The target is a zinc finger CHC2-type domain-containing protein from Alphaproteobacteria bacterium BRH_c36.

Target sequence: MVRAMKRTTTMTVLDNIKASVPIDIALAHYGITLKVSGNRLTGVCPIHHGSNKRAFVVSADRRAWYCFGDCRRGGSVLDLVMTLENCSLSEAGDRLADRYGVKP

Starting minibinder sequence: SKKMKKLIKEMDKAYKKAAKSKNPKKKRKYAEEFQEALDEFMEIYYELMELAKKNGGGKLSKEELKEVEENYEEQFDIMLAMAGILFGQFQ

In silico complex, binder last:
Amino acid sequence: MVRAMKRTTTMTVLDNIKASVPIDIALAHYGITLKVSGNRLTGVCPIHHGSNKRAFVVSADRRAWYCFGDCRRGGSVLDLVMTLENCSLSEAGDRLADRYGVKP
Amino acid sequence: SKKMKKLIKEMDKAYKKAAKSKNPKKKRKYAEEFQEALDEFMEIYYELMELAKKNGGGKLSKEELKEVEENYEEQFDIMLAMAGILFGQFQ
């Protein structure tokens, strides 16, 4: 019972983080600003910092990103923080929750 | 347009195969197939958007450019979401 309730709460918190923290807002923490391209955002990849200014793409709903350059990586805001801060999923969740006031 | 539709089908098929596979090597193989089709789709998509920005779009009419924009923007977002799932450390 307790273990199942904790797991449900954890999944709810991670889901709330993905729903509540748009990727462009998370990138602002690192001083990174993307350009608007249609209904999407594009820019230089913040992971590999290549020369292609269209390599990093954020979806229209700001919930998904992908790098078409050297990274060839993508994910949610959780994956972004895990990669940029070199931390676990749990740590990324905790940091985003504290940083943006997302409640458990 | 016909080539883009083919690539969309290839991506969808590769995504489904990757999602169903229990073997890590096969999942990686299908994810790579998805990525190759996505890369090719992206080349064509950005070329079309570049032509649209240059006014007239070469051999495409205004209506054809509008249809490409409308029909493929939602599809592009779906494919970005799929890429996020396939290439994220999803838990």

None of these binders has been made or assayed, so every structure and outcome is a computed prediction.

The first candidate is Y45F+L51A+K66E+D77E. In the starting binder, Y45 on helix 2 hydrogen-bonds to target R40, while D77 on helix 3 forms a salt bridge with R40 and a hydrogen bond to the backbone of target A60. Binder L51 and K66 have no lasting contact with the target. The candidate ranks lower, so the starting sequence remains the working design. No reliable bound structure emerges. Losing the Y45 hydroxyl may matter, but the effects of the four replacements cannot be separated.

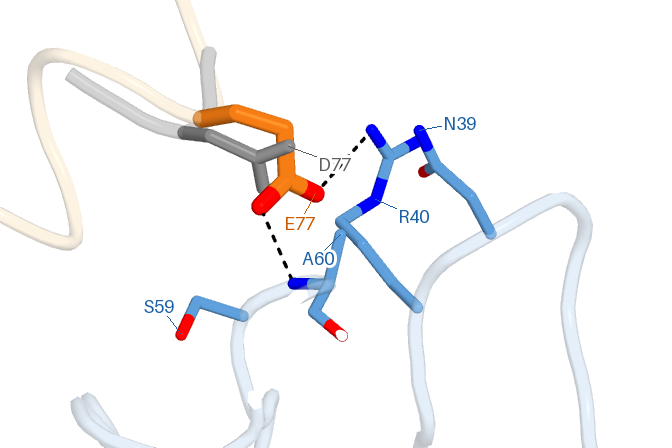
Binder D77E near target N39, R40, S59 and A60, with the old side chain in gray, the new one in orange and target residues in blue. In every panel, a dashed line is a polar contact in that particular model; only those that persist from model to model count as bonds in the text.

G88A adds a methyl group in the binder's C-terminal loop, where G88 makes a backbone-to-backbone hydrogen bond with target G74. This candidate is predicted to bind more weakly, and its position on the target is uncertain. The close approach of the backbones probably depends on the small size of glycine, or on a conformation that other residues adopt less easily.

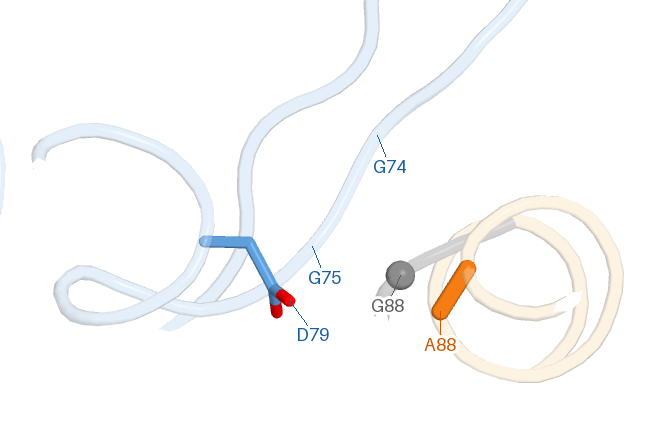
Binder G88A beside target G74, G75 and D79.

On binder helix 2, D39E lengthens an acidic side chain that forms a salt bridge with target R72. The ranking is essentially unchanged, and the replacement is not kept. E39 retains the salt bridge, hydrogen-bonds to target Y66 and rests against target F68 and R72, while binder Q35 gains a hydrogen bond to the R72 backbone. The contacts do not explain why these additions bring no advantage.

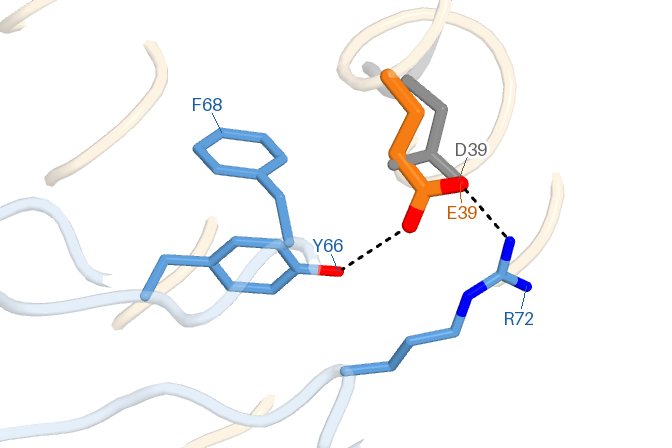
Binder D39E with target Y66, F68 and R72.

F76W enlarges an aromatic residue on helix 3 that lies against target R40 and V57. It ranks worse than the working design. The binder can no longer be placed with confidence, perhaps because the indole is too bulky for a space that suits a phenyl ring.

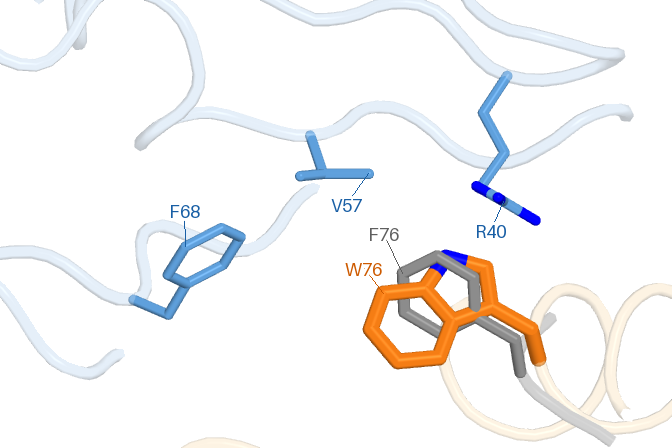
Binder F76W with target R40, V57 and F68.

The next candidate is A81P+Q89N+F90Y+Q91T. Binder A81, in helix 3, grazes target A64. In the binder's loop, the Q89 backbone hydrogen-bonds to target D79, F90 brushes target K18 and D79, and Q91 has no regular partner. Predicted binding is weaker, with no dependable model of the complex. Proline is a plausible cause because it interrupts helical hydrogen bonding, though the loop replacements may also contribute.

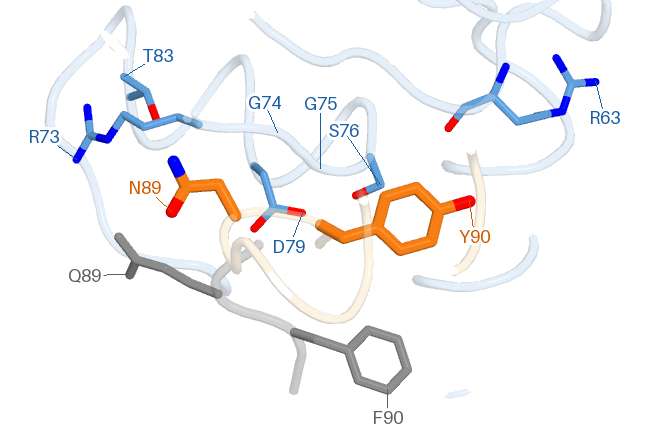
Binder Q89N+F90Y near target R73, G74, S76 and D79, with the candidate superimposed on the earlier design's pose.

D39H exchanges the helix 2 aspartate, salt-bridged to target R72, for an imidazole ring. The candidate ranks far higher and becomes the working design. H39 hydrogen-bonds to target Y66 and nestles against target Y66, F68 and R72. Elsewhere, binder Q35 gains a hydrogen bond to the R72 backbone, and binder F90 reaches target M11 and L14. Since glutamate reaches the same neighbors without benefit, the advantage probably lies in a flat ring that fits this aromatic patch while still offering a polar atom.

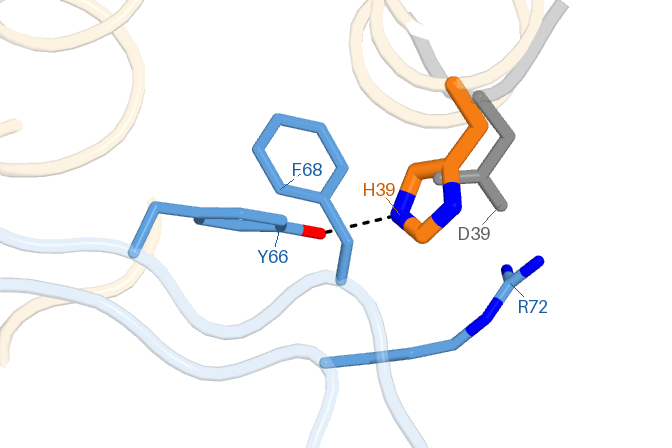
Binder D39H with target Y66, F68 and R72.

F87H places a histidine on helix 3, where F87 now contacts target Y66 and G74. The result ranks far lower, and no bound arrangement is well supported. A smaller, more polar ring probably covers this surface less well and costs more to remove from water.

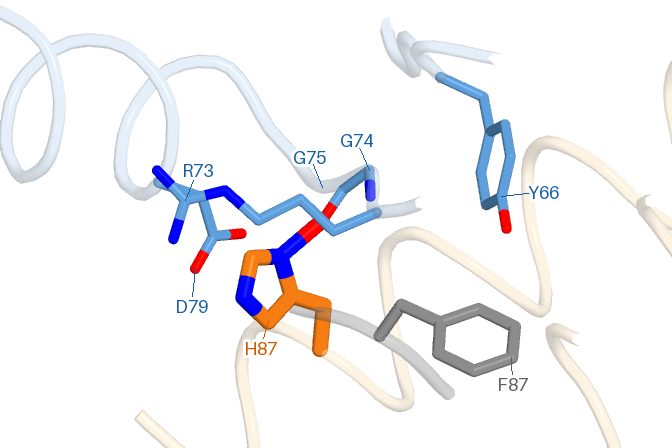
Binder F87H among target Y66, R73, G74 and D79.

In the binder's loop, F90L replaces a ring that lies among target M11, L14, K18, L78 and L89, at a position whose backbone hydrogen-bonds to target D79. The candidate is predicted to bind more weakly. L90 makes only glancing contact with target D79 and L89. Although hydrophobic, leucine appears to lack the reach and breadth to cover this largely nonpolar patch.

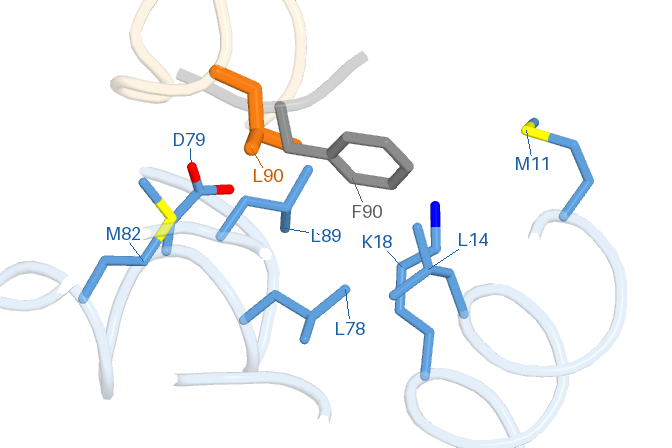
Binder F90L with target M11, L14, K18, L78, D79 and L89.

G84A changes a glycine within helix 3 that only skims target W65, G74 and G75. This candidate ranks better, and G84A joins D39H in the working design. The new methyl group sits against target A64 and G75, and binder F87 picks up contact with target R73. Alanine probably fills a small gap, and its stronger preference for helical structure may also steady the binder.

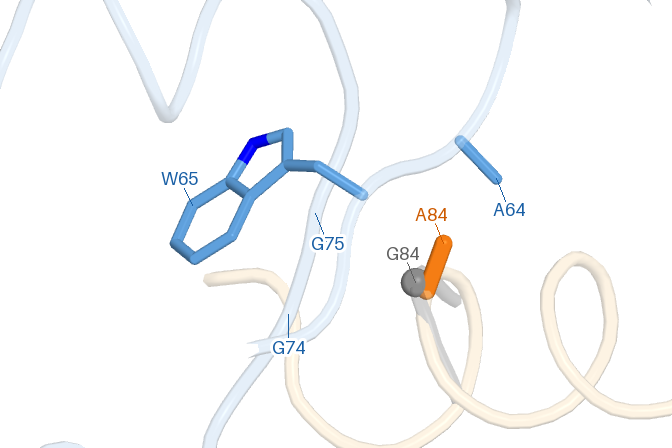
Binder G84A beside target A64, W65, G74 and G75.

L80Q introduces an amide on helix 3, where leucine presses against target R40, V57 and S59. It ranks far worse and yields no trustworthy complex. The likely difficulty is that a polar group must give up water to lie over the nonpolar V57 on the target's strand.

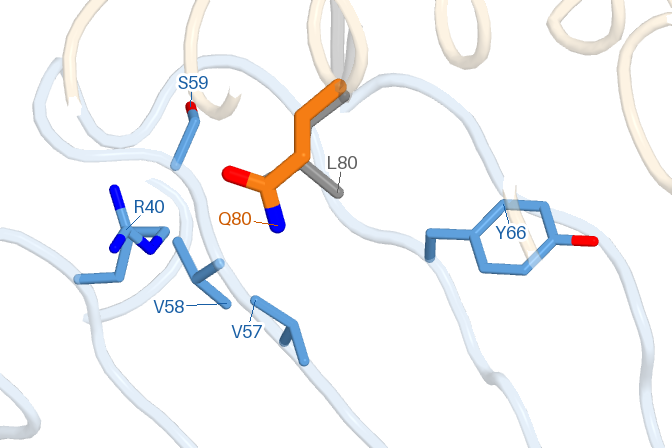
Binder L80Q near target R40, V57 and S59, with the candidate overlaid on the earlier design's pose.

In K53Y+A83G+F90Q+Q91L, binder K53 and Q91 start without persistent target contacts. Binder A83 touches target Y66, while F90 lies against target L89 and hydrogen-bonds through its backbone to target D79. Much weaker binding is predicted, and the binding geometry is unresolved. Losing either the A83 methyl or the F90 ring could remove useful packing, but this candidate isolates neither.

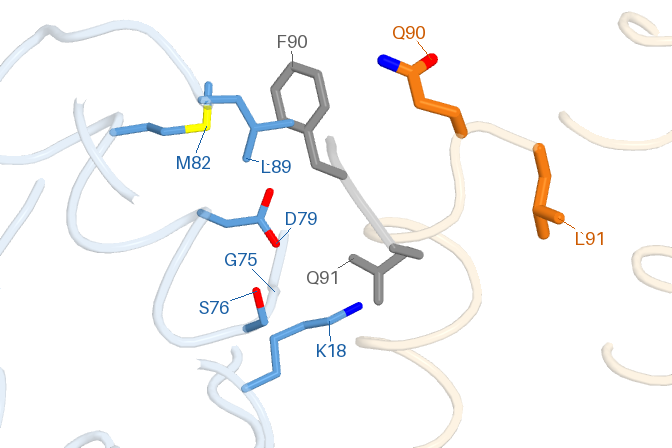
Binder F90Q+Q91L near target K18, D79, M82 and L89, with the candidate placed on the earlier design's pose.

L80A shortens the helix 3 leucine that contacts target R40, V57 and S59. The candidate ranks far lower, with no convincing placement on the target. Alanine suits a helix but probably leaves a hollow here. Together with L80Q, this suggests that the position needs both bulk and nonpolar character.

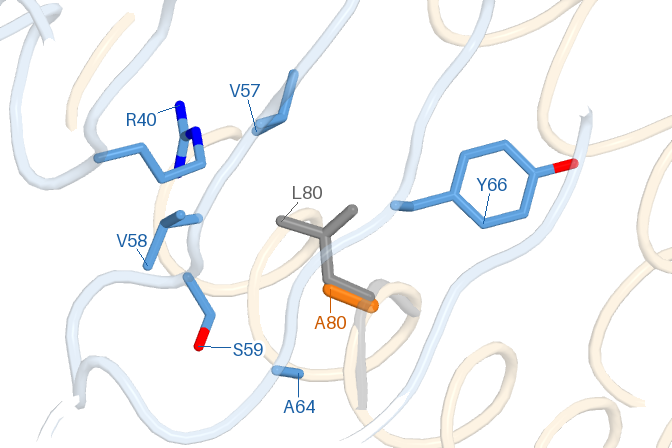
Binder L80A near target R40, V57, S59 and Y66, with the candidate superimposed on the earlier design's pose.

D77V puts a branched hydrocarbon in place of the helix 3 aspartate that pairs with target R40 and hydrogen-bonds to the backbone of target A60. It is predicted to bind far more weakly. The new contacts are uncertain, but valine's side chain can make neither polar interaction, which probably accounts for the loss.

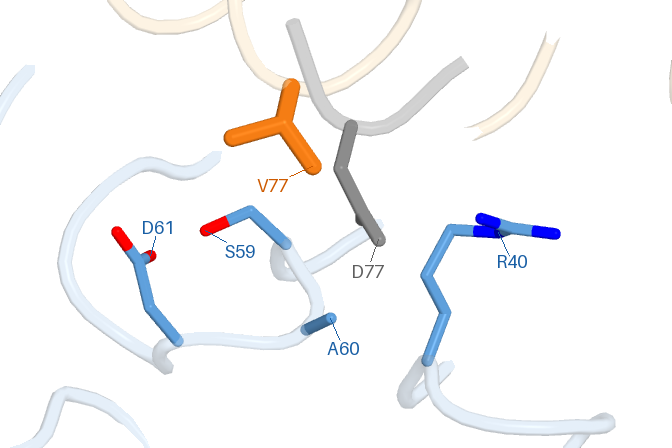
Binder D77V with target R40, S59, A60 and D61.

F87Y adds a hydroxyl to the binder ring that now rests on target R73. This candidate ranks far worse. Y87 keeps that contact, hydrogen-bonds to R73 and also touches target D79, so the contacts alone do not explain the result. As with histidine at this position, the cost of burying a polar group may outweigh what it gains.

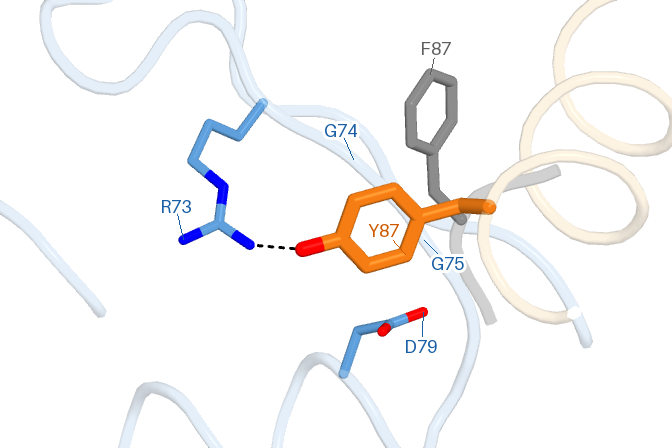
Binder F87Y near target R73, G74, G75 and D79, with the earlier binder overlaid on the new pose.

On helix 2, L38Y replaces a leucine that leans against target Y66 and F68. The ranking is much lower, and the complex cannot be modelled reliably. Tyrosine's hydroxyl may be crowded against the target's rings or buried without a hydrogen-bond partner.

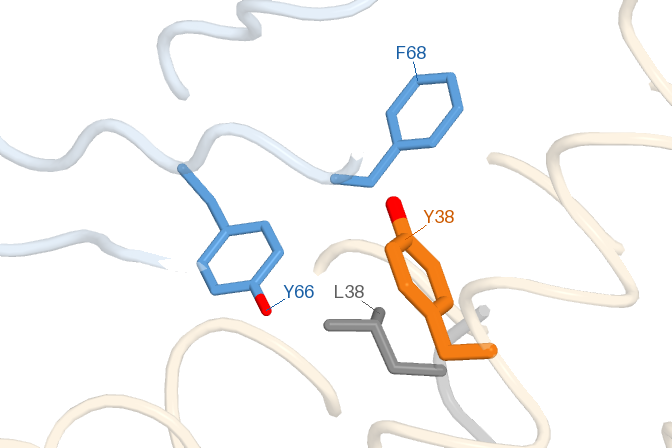
Binder L38Y beside target Y66 and F68.

G88K gives a long, charged side chain to the loop position whose backbone pairs with that of target G74. Predicted binding is far weaker, with no clear bound orientation. Because alanine also ranks lower here, the simplest inference is that the loop has little tolerance for a side chain at this point.

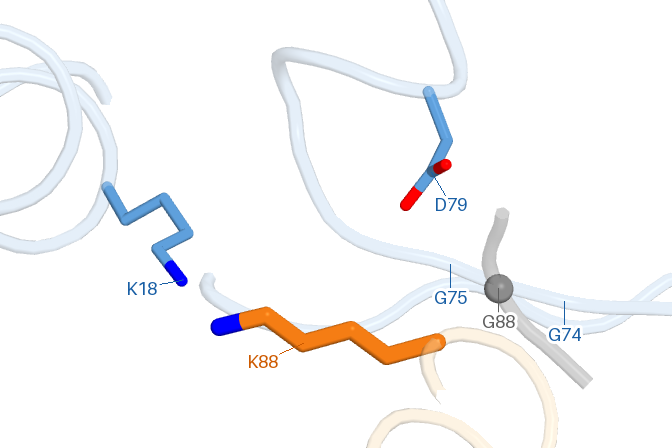
Binder G88K near target K18, G74, G75 and D79, with the candidate laid over the earlier design's pose.

A83Q extends the small helix 3 residue that touches target Y66. The candidate ranks far lower. Q83 still contacts Y66, but binder Q35 loses its hydrogen bond to that tyrosine, binder F87 leaves target R73, and the binder Q89 backbone loses its bond to target D79. Such scattered losses suggest that the longer side chain wedges the surfaces apart.

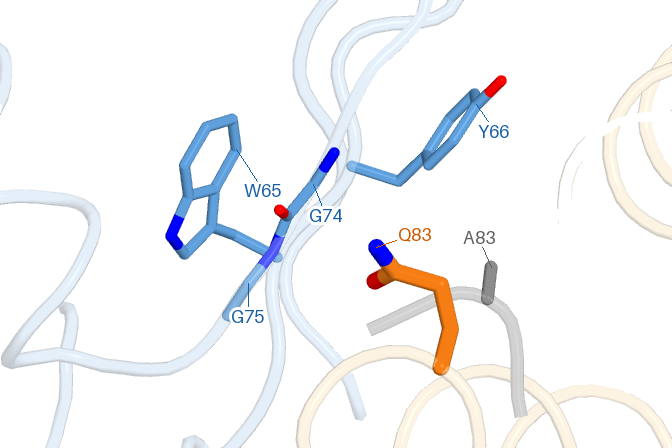
Binder A83Q with target W65, Y66, G74 and G75.

K53N+D77M+F87Y+G88A spans helix 2, helix 3 and the loop. Binder K53 has no consistent target partner, D77 bonds to target R40 and A60, F87 rests on target R73, and G88 pairs with target G74. The combination ranks much worse and gives no credible bound structure. F87Y and G88A each rank lower alone, and methionine removes the charge at position 77, so several losses probably coincide.

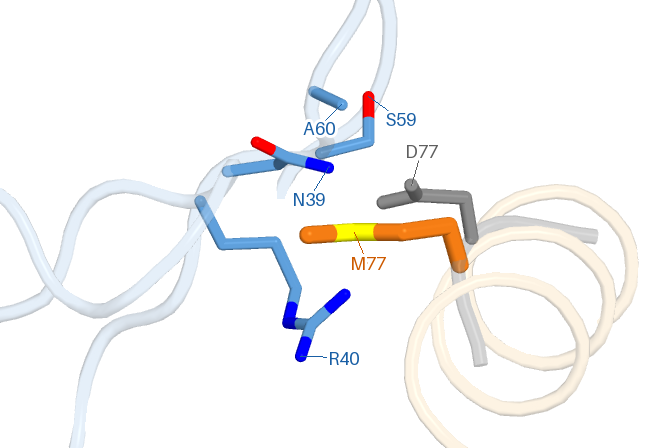
Binder D77M near target N39, R40, S59 and A60, with the candidate overlaid on the earlier design's pose.

L38F+M42H+E73D+D77E alters both interface helices. Binder L38 contacts target Y66 and F68, and binder M42 also touches F68. Binder E73 hydrogen-bonds to target N39 and, through its backbone, to target R40, while D77 engages target R40 and A60. This candidate ranks higher and becomes the working design.

Binder F38 and H42 keep their predecessors' aromatic partners. D73 retains the bond to target N39 and forms a salt bridge with target R40. E77 preserves the salt bridge to R40 and the bond to the A60 backbone, and also lies along target R40 and S59. Ring-to-ring packing and better pairing of acids with the arginine could both help, but no single replacement can be credited. D77E also occurs in the lower-ranking first candidate, so its own effect remains unknown.

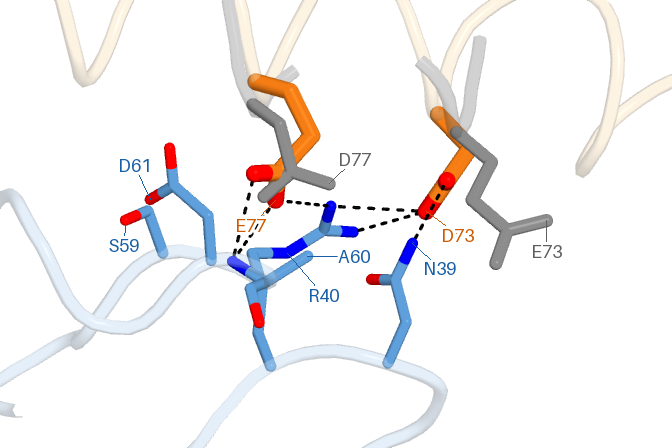
Binder E73D+D77E with target N39, R40, S59, A60 and D61.

The best design overall carries L38F+D39H+M42H+E73D+D77E+G84A. It ranks far higher than the starting binder, and its interface is predicted with confidence.

Final sequence: SKKMKKLIKEMDKAYKKAAKSKNPKKKRKYAEEFQEAFHEFHEIYYELMELAKKNGGGKLSKEELKEVEENYDEQFEIMLAMAAILFGQFQ

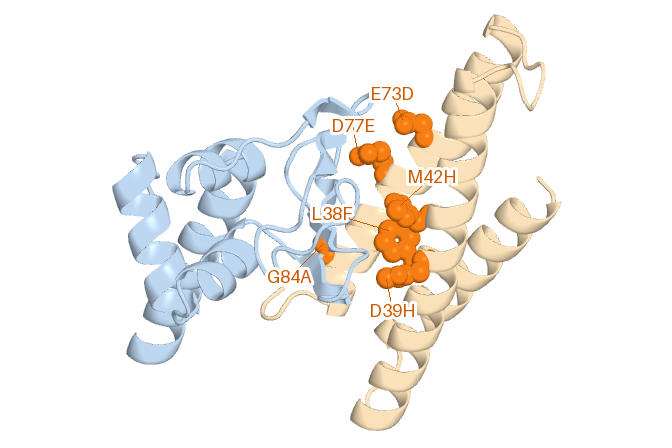
The whole final complex, with the target in pale blue, the binder in pale orange and side chains that differ from the start as orange spheres.

Against this target, the predictions favor a binder whose helix 2 covers target Y66, F68 and R72. Histidine at binder position 39 gives the clearest gain, combining ring packing with hydrogen bonding, and binder Q35 adds hydrogen bonds nearby. Position 38 accepts leucine or, in the final combination, phenylalanine, whereas tyrosine is disfavored. Around target R40, the favored arrangement has acidic side chains at binder positions 73 and 77 and a hydrogen bond from binder Y45. Nonpolar residues at 77 are best avoided.

Along helix 3, the predictions favor nonpolar side chains of closely matched size: phenylalanine over tryptophan at 76, leucine over alanine or glutamine at 80, alanine at 83 and 84, and phenylalanine over more polar rings at 87. In the binder's loop, they favor glycine at 88 for backbone pairing with target G74, and phenylalanine at 90 to reach target M82 and L89. Added bulk at 83 or 88 and added polarity at 80 or 87 are predicted to weaken binding, even where a new hydrogen bond forms.